# Shaping a nanobody against the thioesterase PaaI

A phenylalanine sits on a beta strand of our target, an aromatic ring in a neighbourhood of both greasy and charged side chains. The protein is the acyl-coenzyme A thioesterase PaaI from Gammaproteobacteria, and the binder is a nanobody of 115 residues.

Target sequence: MSTNAWDNARLMYARDNCAKQMGIEVIEMGDGFAMLTMTITDAMLNGHQTCHGGQLFTLADTAFAYACNSQGLAAVASGCSIEFLRPGKAGDRLKAVARVRQQGRQTGVYDIEIINQDEKTLALFRGRAHRIGTTLSGEKL

Starting nanobody: EVQLVESGGGLVQAGESLRLSCAASGSGKNPVYAGWYRQPPGKQREGVAAIFFDDVRYYAESVKGRFAISKANAKNTVYLQMNSLRPEDTAVYYCKVVQTESSYWGQGTQVTVSS

Structure prediction before any mutation:
């Protein structure tokens, strides 16, 4: 089991086709936190010329996944909520900051904030993660 | 443009303490994140400690309880207090600062802990 948060992120990112396709990149990792970036593209816009909420959700959920798996213990989402506070526009350069709020033996709560290049918050996301009893590589604990 | 300069490294005996400083020069916005990384001899760079703009702090398990990260915004400086040093803490220590549009690395400062 790796305790290096970056090694765990590299393991996950190697097979993360969704993040790669969306242009999501991991720029910081630590125990219980992750920072990811994404630029809003024209393909992400809805009919009102703003970023689809699902794209922002996916960015936040991705940041959540990297944070909750950062310590090498495999975890899955068991519940989440998102609040959309500001629309995203094409060309916005977003940063998703995921941070643990409470981590028990099996259950953790994480907060994710999406901010744009102007330091405005676009979304707030809270996720509950459940550790499934294995390492990220699938070894039983 | 921001330049980061680490200082405070050196040679110490196991059990002793060091305080690293990372001073930022140049104009810039308040950082979203500041962190300390280290690269032990022959190994990959690894995260040590982080402090976010709202003073929330994170530590690698190997240093928890021994190291403390802090910042002085008025001095544009981030600190790493390293107590109870061990030979395995020997590494080049780097600071990293992340702002909304950019990130910066320092040049590194050597910490050597002898038994």

Every structure here is computed, and the effect of each change is inferred from those models rather than measured. Numbering runs sequentially along each chain, without an antibody scheme. Each trial alters the best design so far, called the parent, and every change is to the binder.

## Trial 1: V56S

Val56 lies in the binder's CDR2 loop. The starting design has no reliable modelled position on the target, so we cannot say what this valine touches. Does V56S make a better or a worse binder?

Prediction: a worse binder. Serine trades a branched hydrocarbon for a small hydroxyl group, but the placement stays uncertain and no contacts explain the decline.

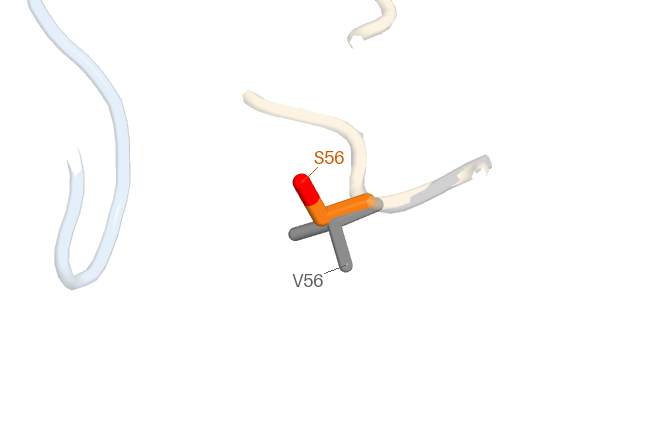
V56S, with the old binder laid onto the new pose and no target residue near enough to draw; close-ups show old side chains in gray, new ones in orange and target residues in blue. In every panel, a dashed line is a polar contact in that particular model; the text follows the consensus of the predictions, so the two can differ.

## Trial 2: V56S+T100K

The same serine now comes with a long, positive lysine in place of CDR3's Thr100. Neither old residue has a known partner. Would the binder bind better or worse after V56S+T100K?

Prediction: worse. The complex remains unsettled. Since the serine also does worse alone, we cannot pin this on the lysine.

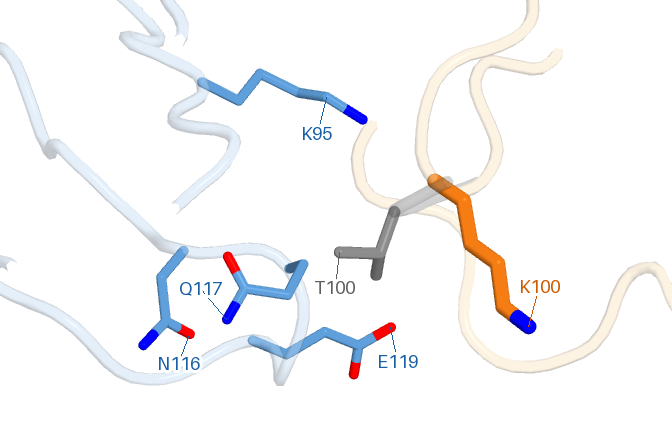
T100K with target Lys95, Asn116, Gln117 and Glu119.

## Trial 3: K96L

Lys96, at the base of CDR3, has no contacts we can trust. Leucine removes its charge and keeps some hydrocarbon bulk. Is the K96L version a better binder than the parent?

Prediction: no, it is a poorer one. The nanobody still finds no definite seat, which leaves the reason open.

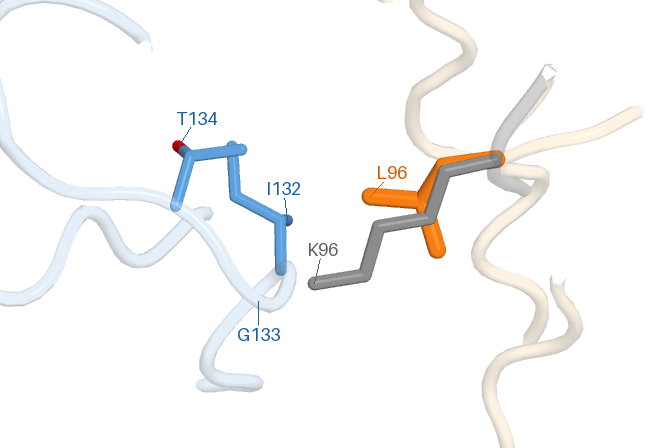
K96L with target Ile132, Gly133 and Thr134, the old binder laid onto the new pose.

## Trial 4: Y33N+Y58E

Two binder tyrosines without established partners, Tyr33 in CDR1 and Tyr58 in CDR2, become asparagine and glutamate. True or false: Y33N+Y58E would outperform the parent.

Prediction: false, it would underperform. Losing both rings may remove useful packing surface, but the model offers no dependable interface and the changes cannot be separated.

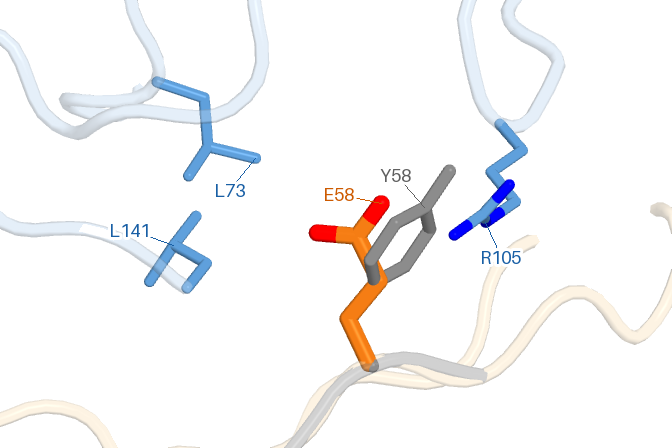
Y58E with target Leu73, Arg105 and Leu141, the old binder laid onto the new pose.

## Trial 5: E101I

Glu101 in CDR3, whose surroundings are equally uncertain, gives up its negative charge for a branched, greasy isoleucine. What is the verdict on E101I?

Prediction: unfavourable, with weaker binding. No clear docking emerges to tell us why.

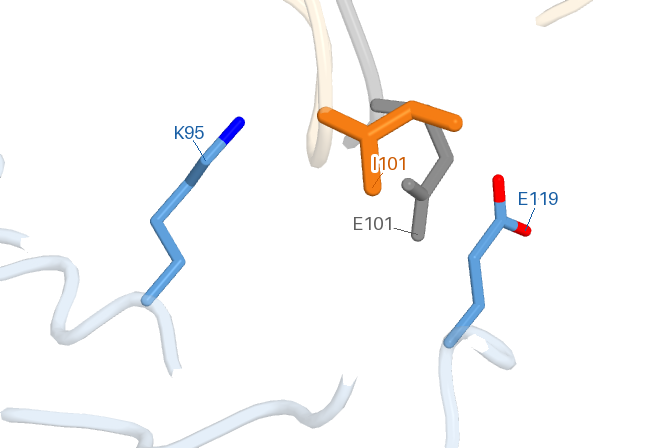
E101I with target Lys95 and Glu119, the old binder laid onto the new pose.

## Trial 6: F52L

Phe52 in CDR2 has no assignable contact in this parent. Leucine keeps the position hydrophobic but lacks the flat ring. Does F52L turn this into a better or a worse binder?

Prediction: a worse binder. The ring may matter, although neither design is placed well enough to show how.

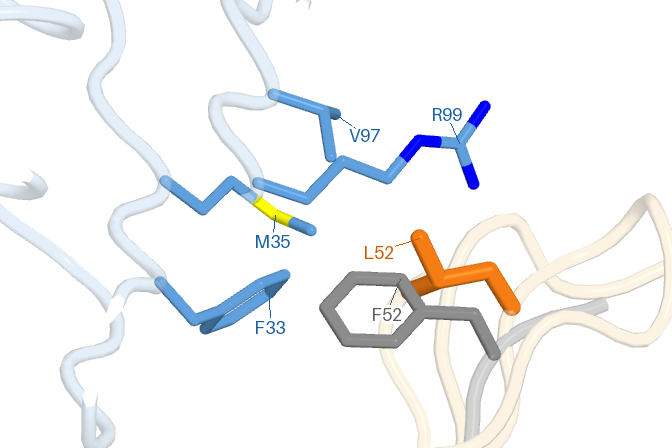
F52L with target Phe33, Met35, Val97 and Arg99.

## Trial 7: F52L+Y58Q

Now that leucine is paired with glutamine at 58, replacing two CDR2 rings whose partners are unknown. Would binding be better or worse after F52L+Y58Q?

Prediction: worse. Glutamine does not rescue the leucine variant, and its own effect is unclear in another unresolved complex.

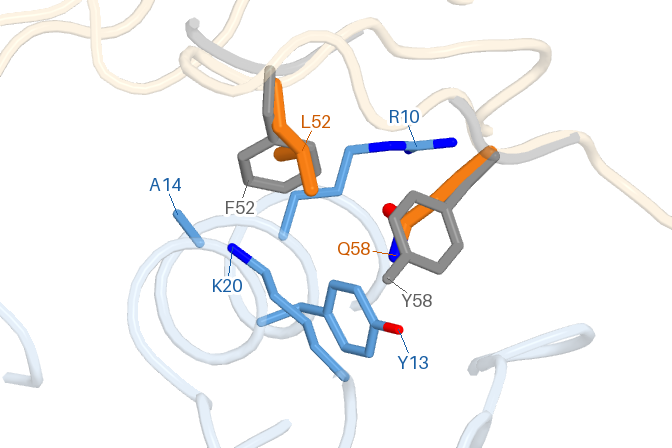
F52L+Y58Q with target Arg10, Tyr13, Ala14 and Lys20, the old binder laid onto the new pose.

## Trial 8: Y59L

Tyr59, at the end of CDR2 and with no known target neighbour, loses both ring and hydroxyl on becoming leucine. Is the Y59L version the better binder?

Prediction: no, it is poorer. The arrangement on the target is still too doubtful to supply an explanation, and the starting design remains the parent.

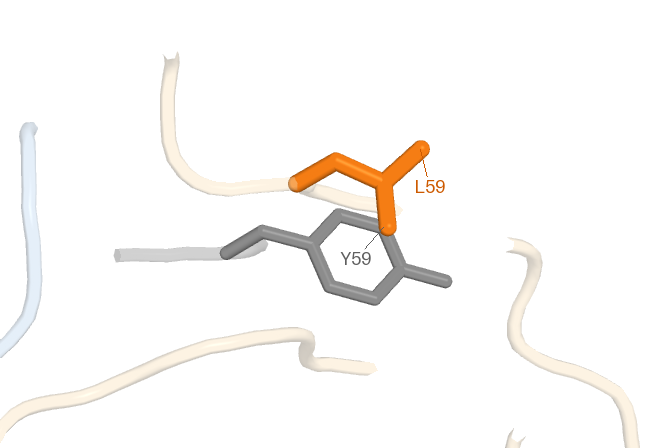
Y59L, with no target residue close enough to draw.

## Trial 9: V32L+Y33F

In CDR1, Val32 grows by a carbon and Tyr33 sheds its hydroxyl. Neither has a defined contact beforehand. True or false: V32L+Y33F would outperform the parent.

Prediction: true, and by a wide margin. The nanobody now takes up a definite position on the target's strands. Binder Leu32 rests against target Met35 and Lys95, while binder Phe33 meets target Glu28, Met35 and the target's own Phe33.

A longer aliphatic chain and a plain ring plausibly suit this patch, since even lysine and glutamate offer hydrocarbon stems to lean on. We cannot divide the credit between the changes. Both carry forward into the new parent.

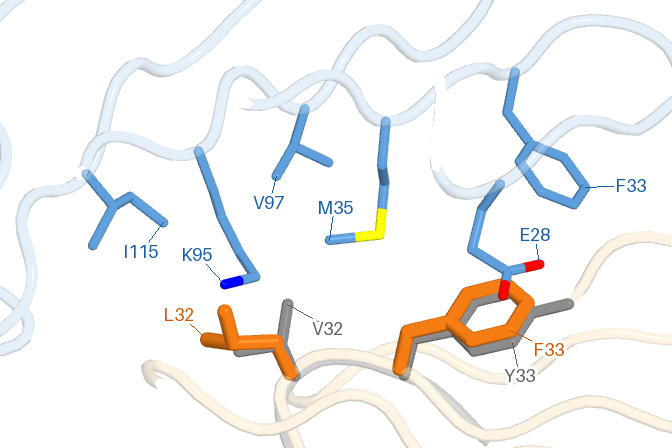
V32L+Y33F with target Glu28, Phe33, Met35, Lys95, Val97 and Ile115.

## Trial 10: D54S

In this parent, CDR2's Asp54 forms a salt bridge with target Arg99. Serine is small and polar but uncharged. What is the verdict on D54S?

Prediction: strongly unfavourable, with much weaker binding. The model can no longer place the nanobody with confidence. A hydroxyl probably cannot stand in for a carboxylate opposite the positive arginine.

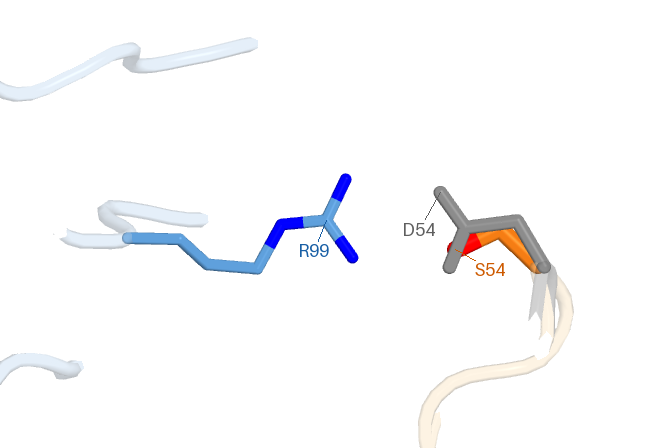
D54S with target Arg99, the variant laid onto the parent's pose.

## Trial 11: D54Y

Take the same aspartate, paired with target Arg99, and substitute tyrosine, whose ring could in principle stack against an arginine. Does D54Y give a better or a worse binder?

Prediction: a far worse binder. The defined binding arrangement dissolves. Small and large neutral replacements both fare badly, which suggests that the negative charge is what counts.

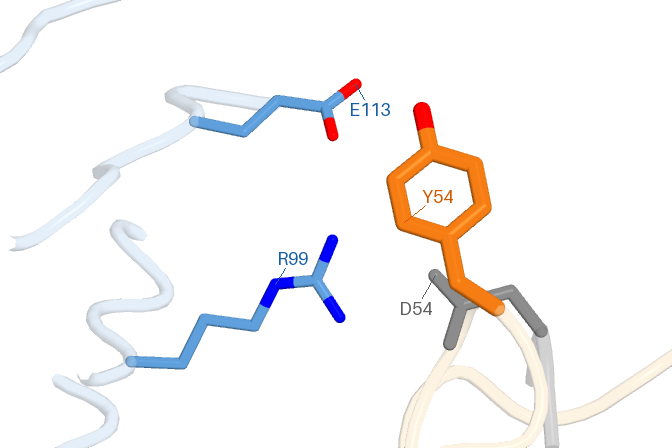
D54Y with target Arg99 and Glu113.

## Trial 12: F52L

We revisit this change in a parent where binder Phe52 nestles among target Phe33, Met35, Val97 and Arg99. Would the binder bind better or worse with leucine there?

Prediction: much worse. The complex loses its clear geometry. The broad ring probably spans these side chains in a way leucine cannot, so hydrophobicity alone seems insufficient. The direction agrees with trial 6.

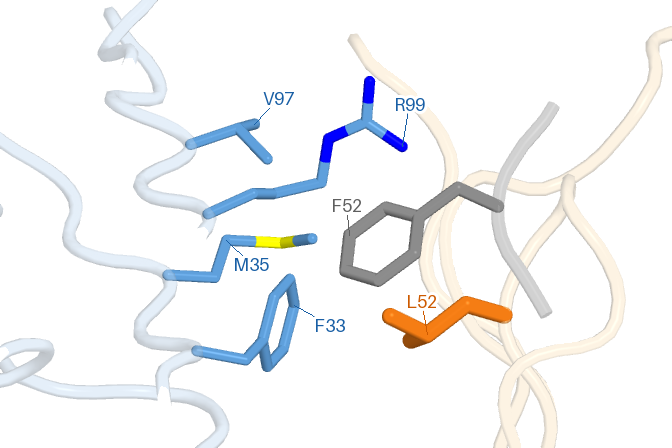
F52L with target Phe33, Met35, Val97 and Arg99.

## Trial 13: Y58F

Binder Tyr58 lies against target Phe33, Arg99 and Val100, and hydrogen bonds to the backbone of Val100. Phenylalanine removes only the hydroxyl. Is the Y58F version a better binder than the parent?

Prediction: yes, it is the better binder. The ring stays against target Phe33 and Arg99 but loses Val100, hydrogen bond included. Elsewhere, binder Leu32 parts from target Met35.

Those losses do not explain a gain. Perhaps the hydrogen bond barely repays the cost of taking the hydroxyl out of water, or the ring sits more comfortably without it. Y58F joins the parent.

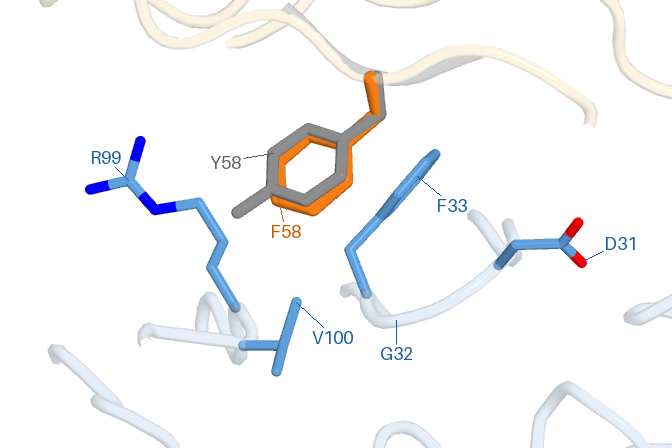
Y58F with target Asp31, Gly32, Phe33, Arg99 and Val100.

## Trial 14: D54W+F58Y

Asp54, the salt-bridge partner of target Arg99, becomes tryptophan. Phe58, which touches target Phe33 and Arg99, returns to tyrosine. True or false: D54W+F58Y would outperform the parent.

Prediction: false, it would fall far short. No trustworthy placement survives. The design from trial 9 docks clearly with Tyr58 and differs from this variant only at 54, so tryptophan is the likely main cause. Like serine and tyrosine, it cannot supply the charge.

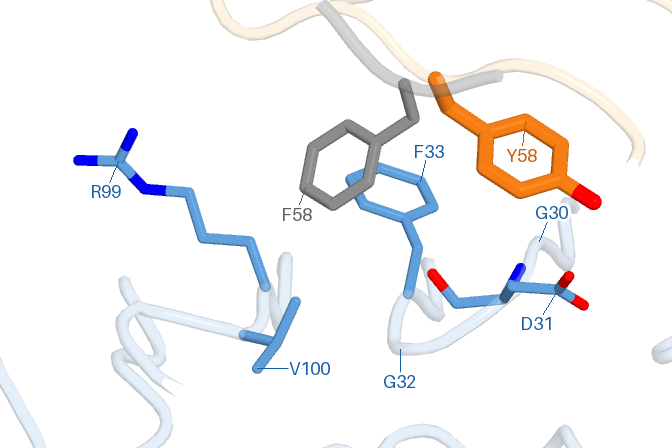
F58Y with target Gly30, Asp31, Gly32, Phe33, Arg99 and Val100.

## Trial 15: P31A

Pro31 sits in CDR1, just ahead of Leu32, and makes no consistent contact with the target. What is the verdict on P31A?

Prediction: unfavourable, with weaker binding. Alanine makes no lasting contact either, so the interface gives no direct explanation. Proline restricts the backbone and may help hold its neighbours in position.

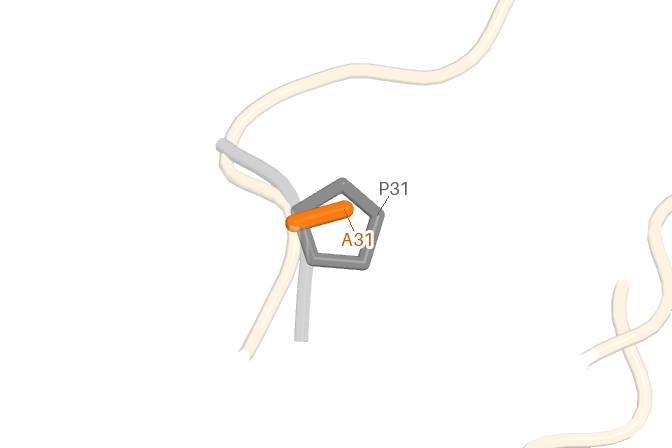
P31A, with no target residue close enough to draw.

## Trial 16: F33Y+F53G

Binder Phe33, which contacts target Glu28, Phe33 and Met35, regains its hydroxyl. Phe53 in CDR2, which only grazes target Arg99 and Glu113, becomes glycine. Does F33Y+F53G make a better or a worse binder?

Prediction: a much worse binder. The docking becomes uncertain again. The hydroxyl may fit poorly in the greasy patch, or glycine may loosen the loop between Phe52 and Asp54. This trial cannot distinguish the two.

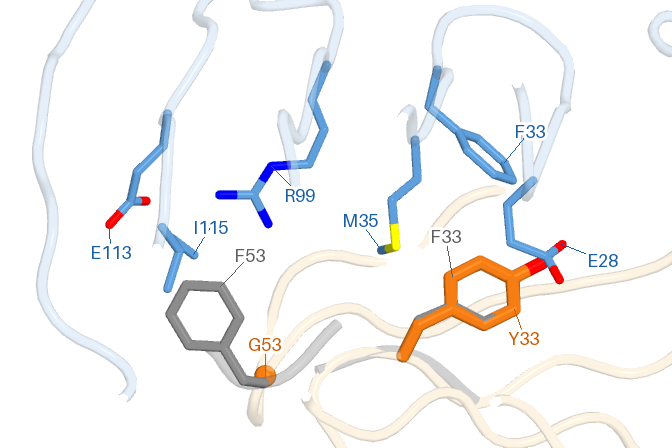
F33Y+F53G with target Glu28, Phe33, Met35, Arg99, Glu113 and Ile115, the variant laid onto the parent's pose.

## Trial 17: F53R

Here Phe53, with its glancing contacts to target Arg99 and Glu113, becomes a long, positively charged arginine. Would the binder bind better or worse after F53R?

Prediction: better. Arg53 forms a salt bridge with target Glu119. Binder Leu32 also gains contact with target Ile115, and binder Val56 with target Arg99, while binder Val98 leaves target Lys95. The likely benefit is that an underused ring gives way to a side chain able to reach an opposite charge, perhaps helped by the shift in packing. F53R is kept.

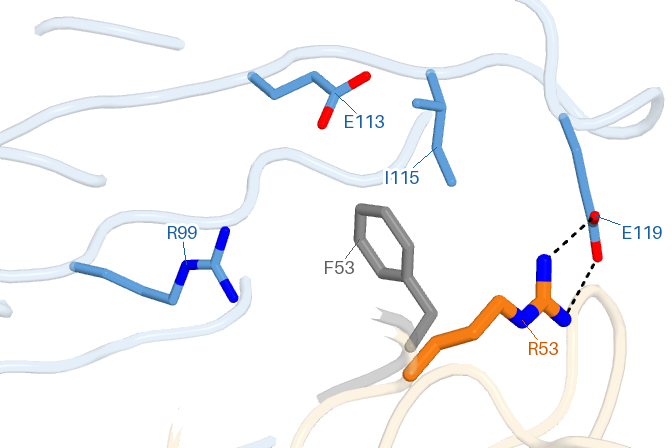
F53R with target Arg99, Glu113, Ile115 and Glu119.

## What this target wants from a binder

The best design overall is V32L+Y33F+F53R+Y58F. It has a confidently modelled interface and is predicted to bind far better than the start.

Final nanobody: EVQLVESGGGLVQAGESLRLSCAASGSGKNPLFAGWYRQPPGKQREGVAAIFRDDVRFYAESVKGRFAISKANAKNTVYLQMNSLRPEDTAVYYCKVVQTESSYWGQGTQVTVSS

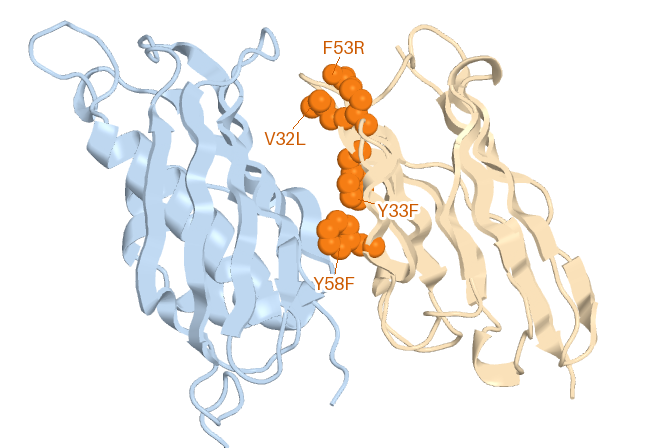
The whole final complex, with the target in pale blue, the binder in pale orange and side chains that differ from the start as orange spheres.

The predictions favour an aromatic centre around target Phe33, which the binder's phenylalanines at 33, 52 and 58 all touch. Position 52 prefers its ring to leucine, and 58 prefers phenylalanine to tyrosine. Binder Leu32 extends the packing to target Lys95 and Ile115, although the support for Leu32 and Phe33 applies to them as a pair.

Around that centre, the models favour complementary charges: an acid at 54 for target Arg99 and an arginine at 53 for target Glu119. The final model also pairs binder Lys96 with target Glu28 and binder Glu101 with target Arg93. Hydrogen bonds link binder Tyr37 to target Glu28, and binder Thr100 to target Lys95 and Glu119. These further contacts are less well tested, since changes at 96, 100 and 101 come only before a clear interface exists, and 37 is never varied.

Above all, the predictions argue against neutral replacements for Asp54, leucine at 52, and tyrosine at 33 combined with glycine at 53. They also favour keeping Pro31, even though it has no steady contact with the target.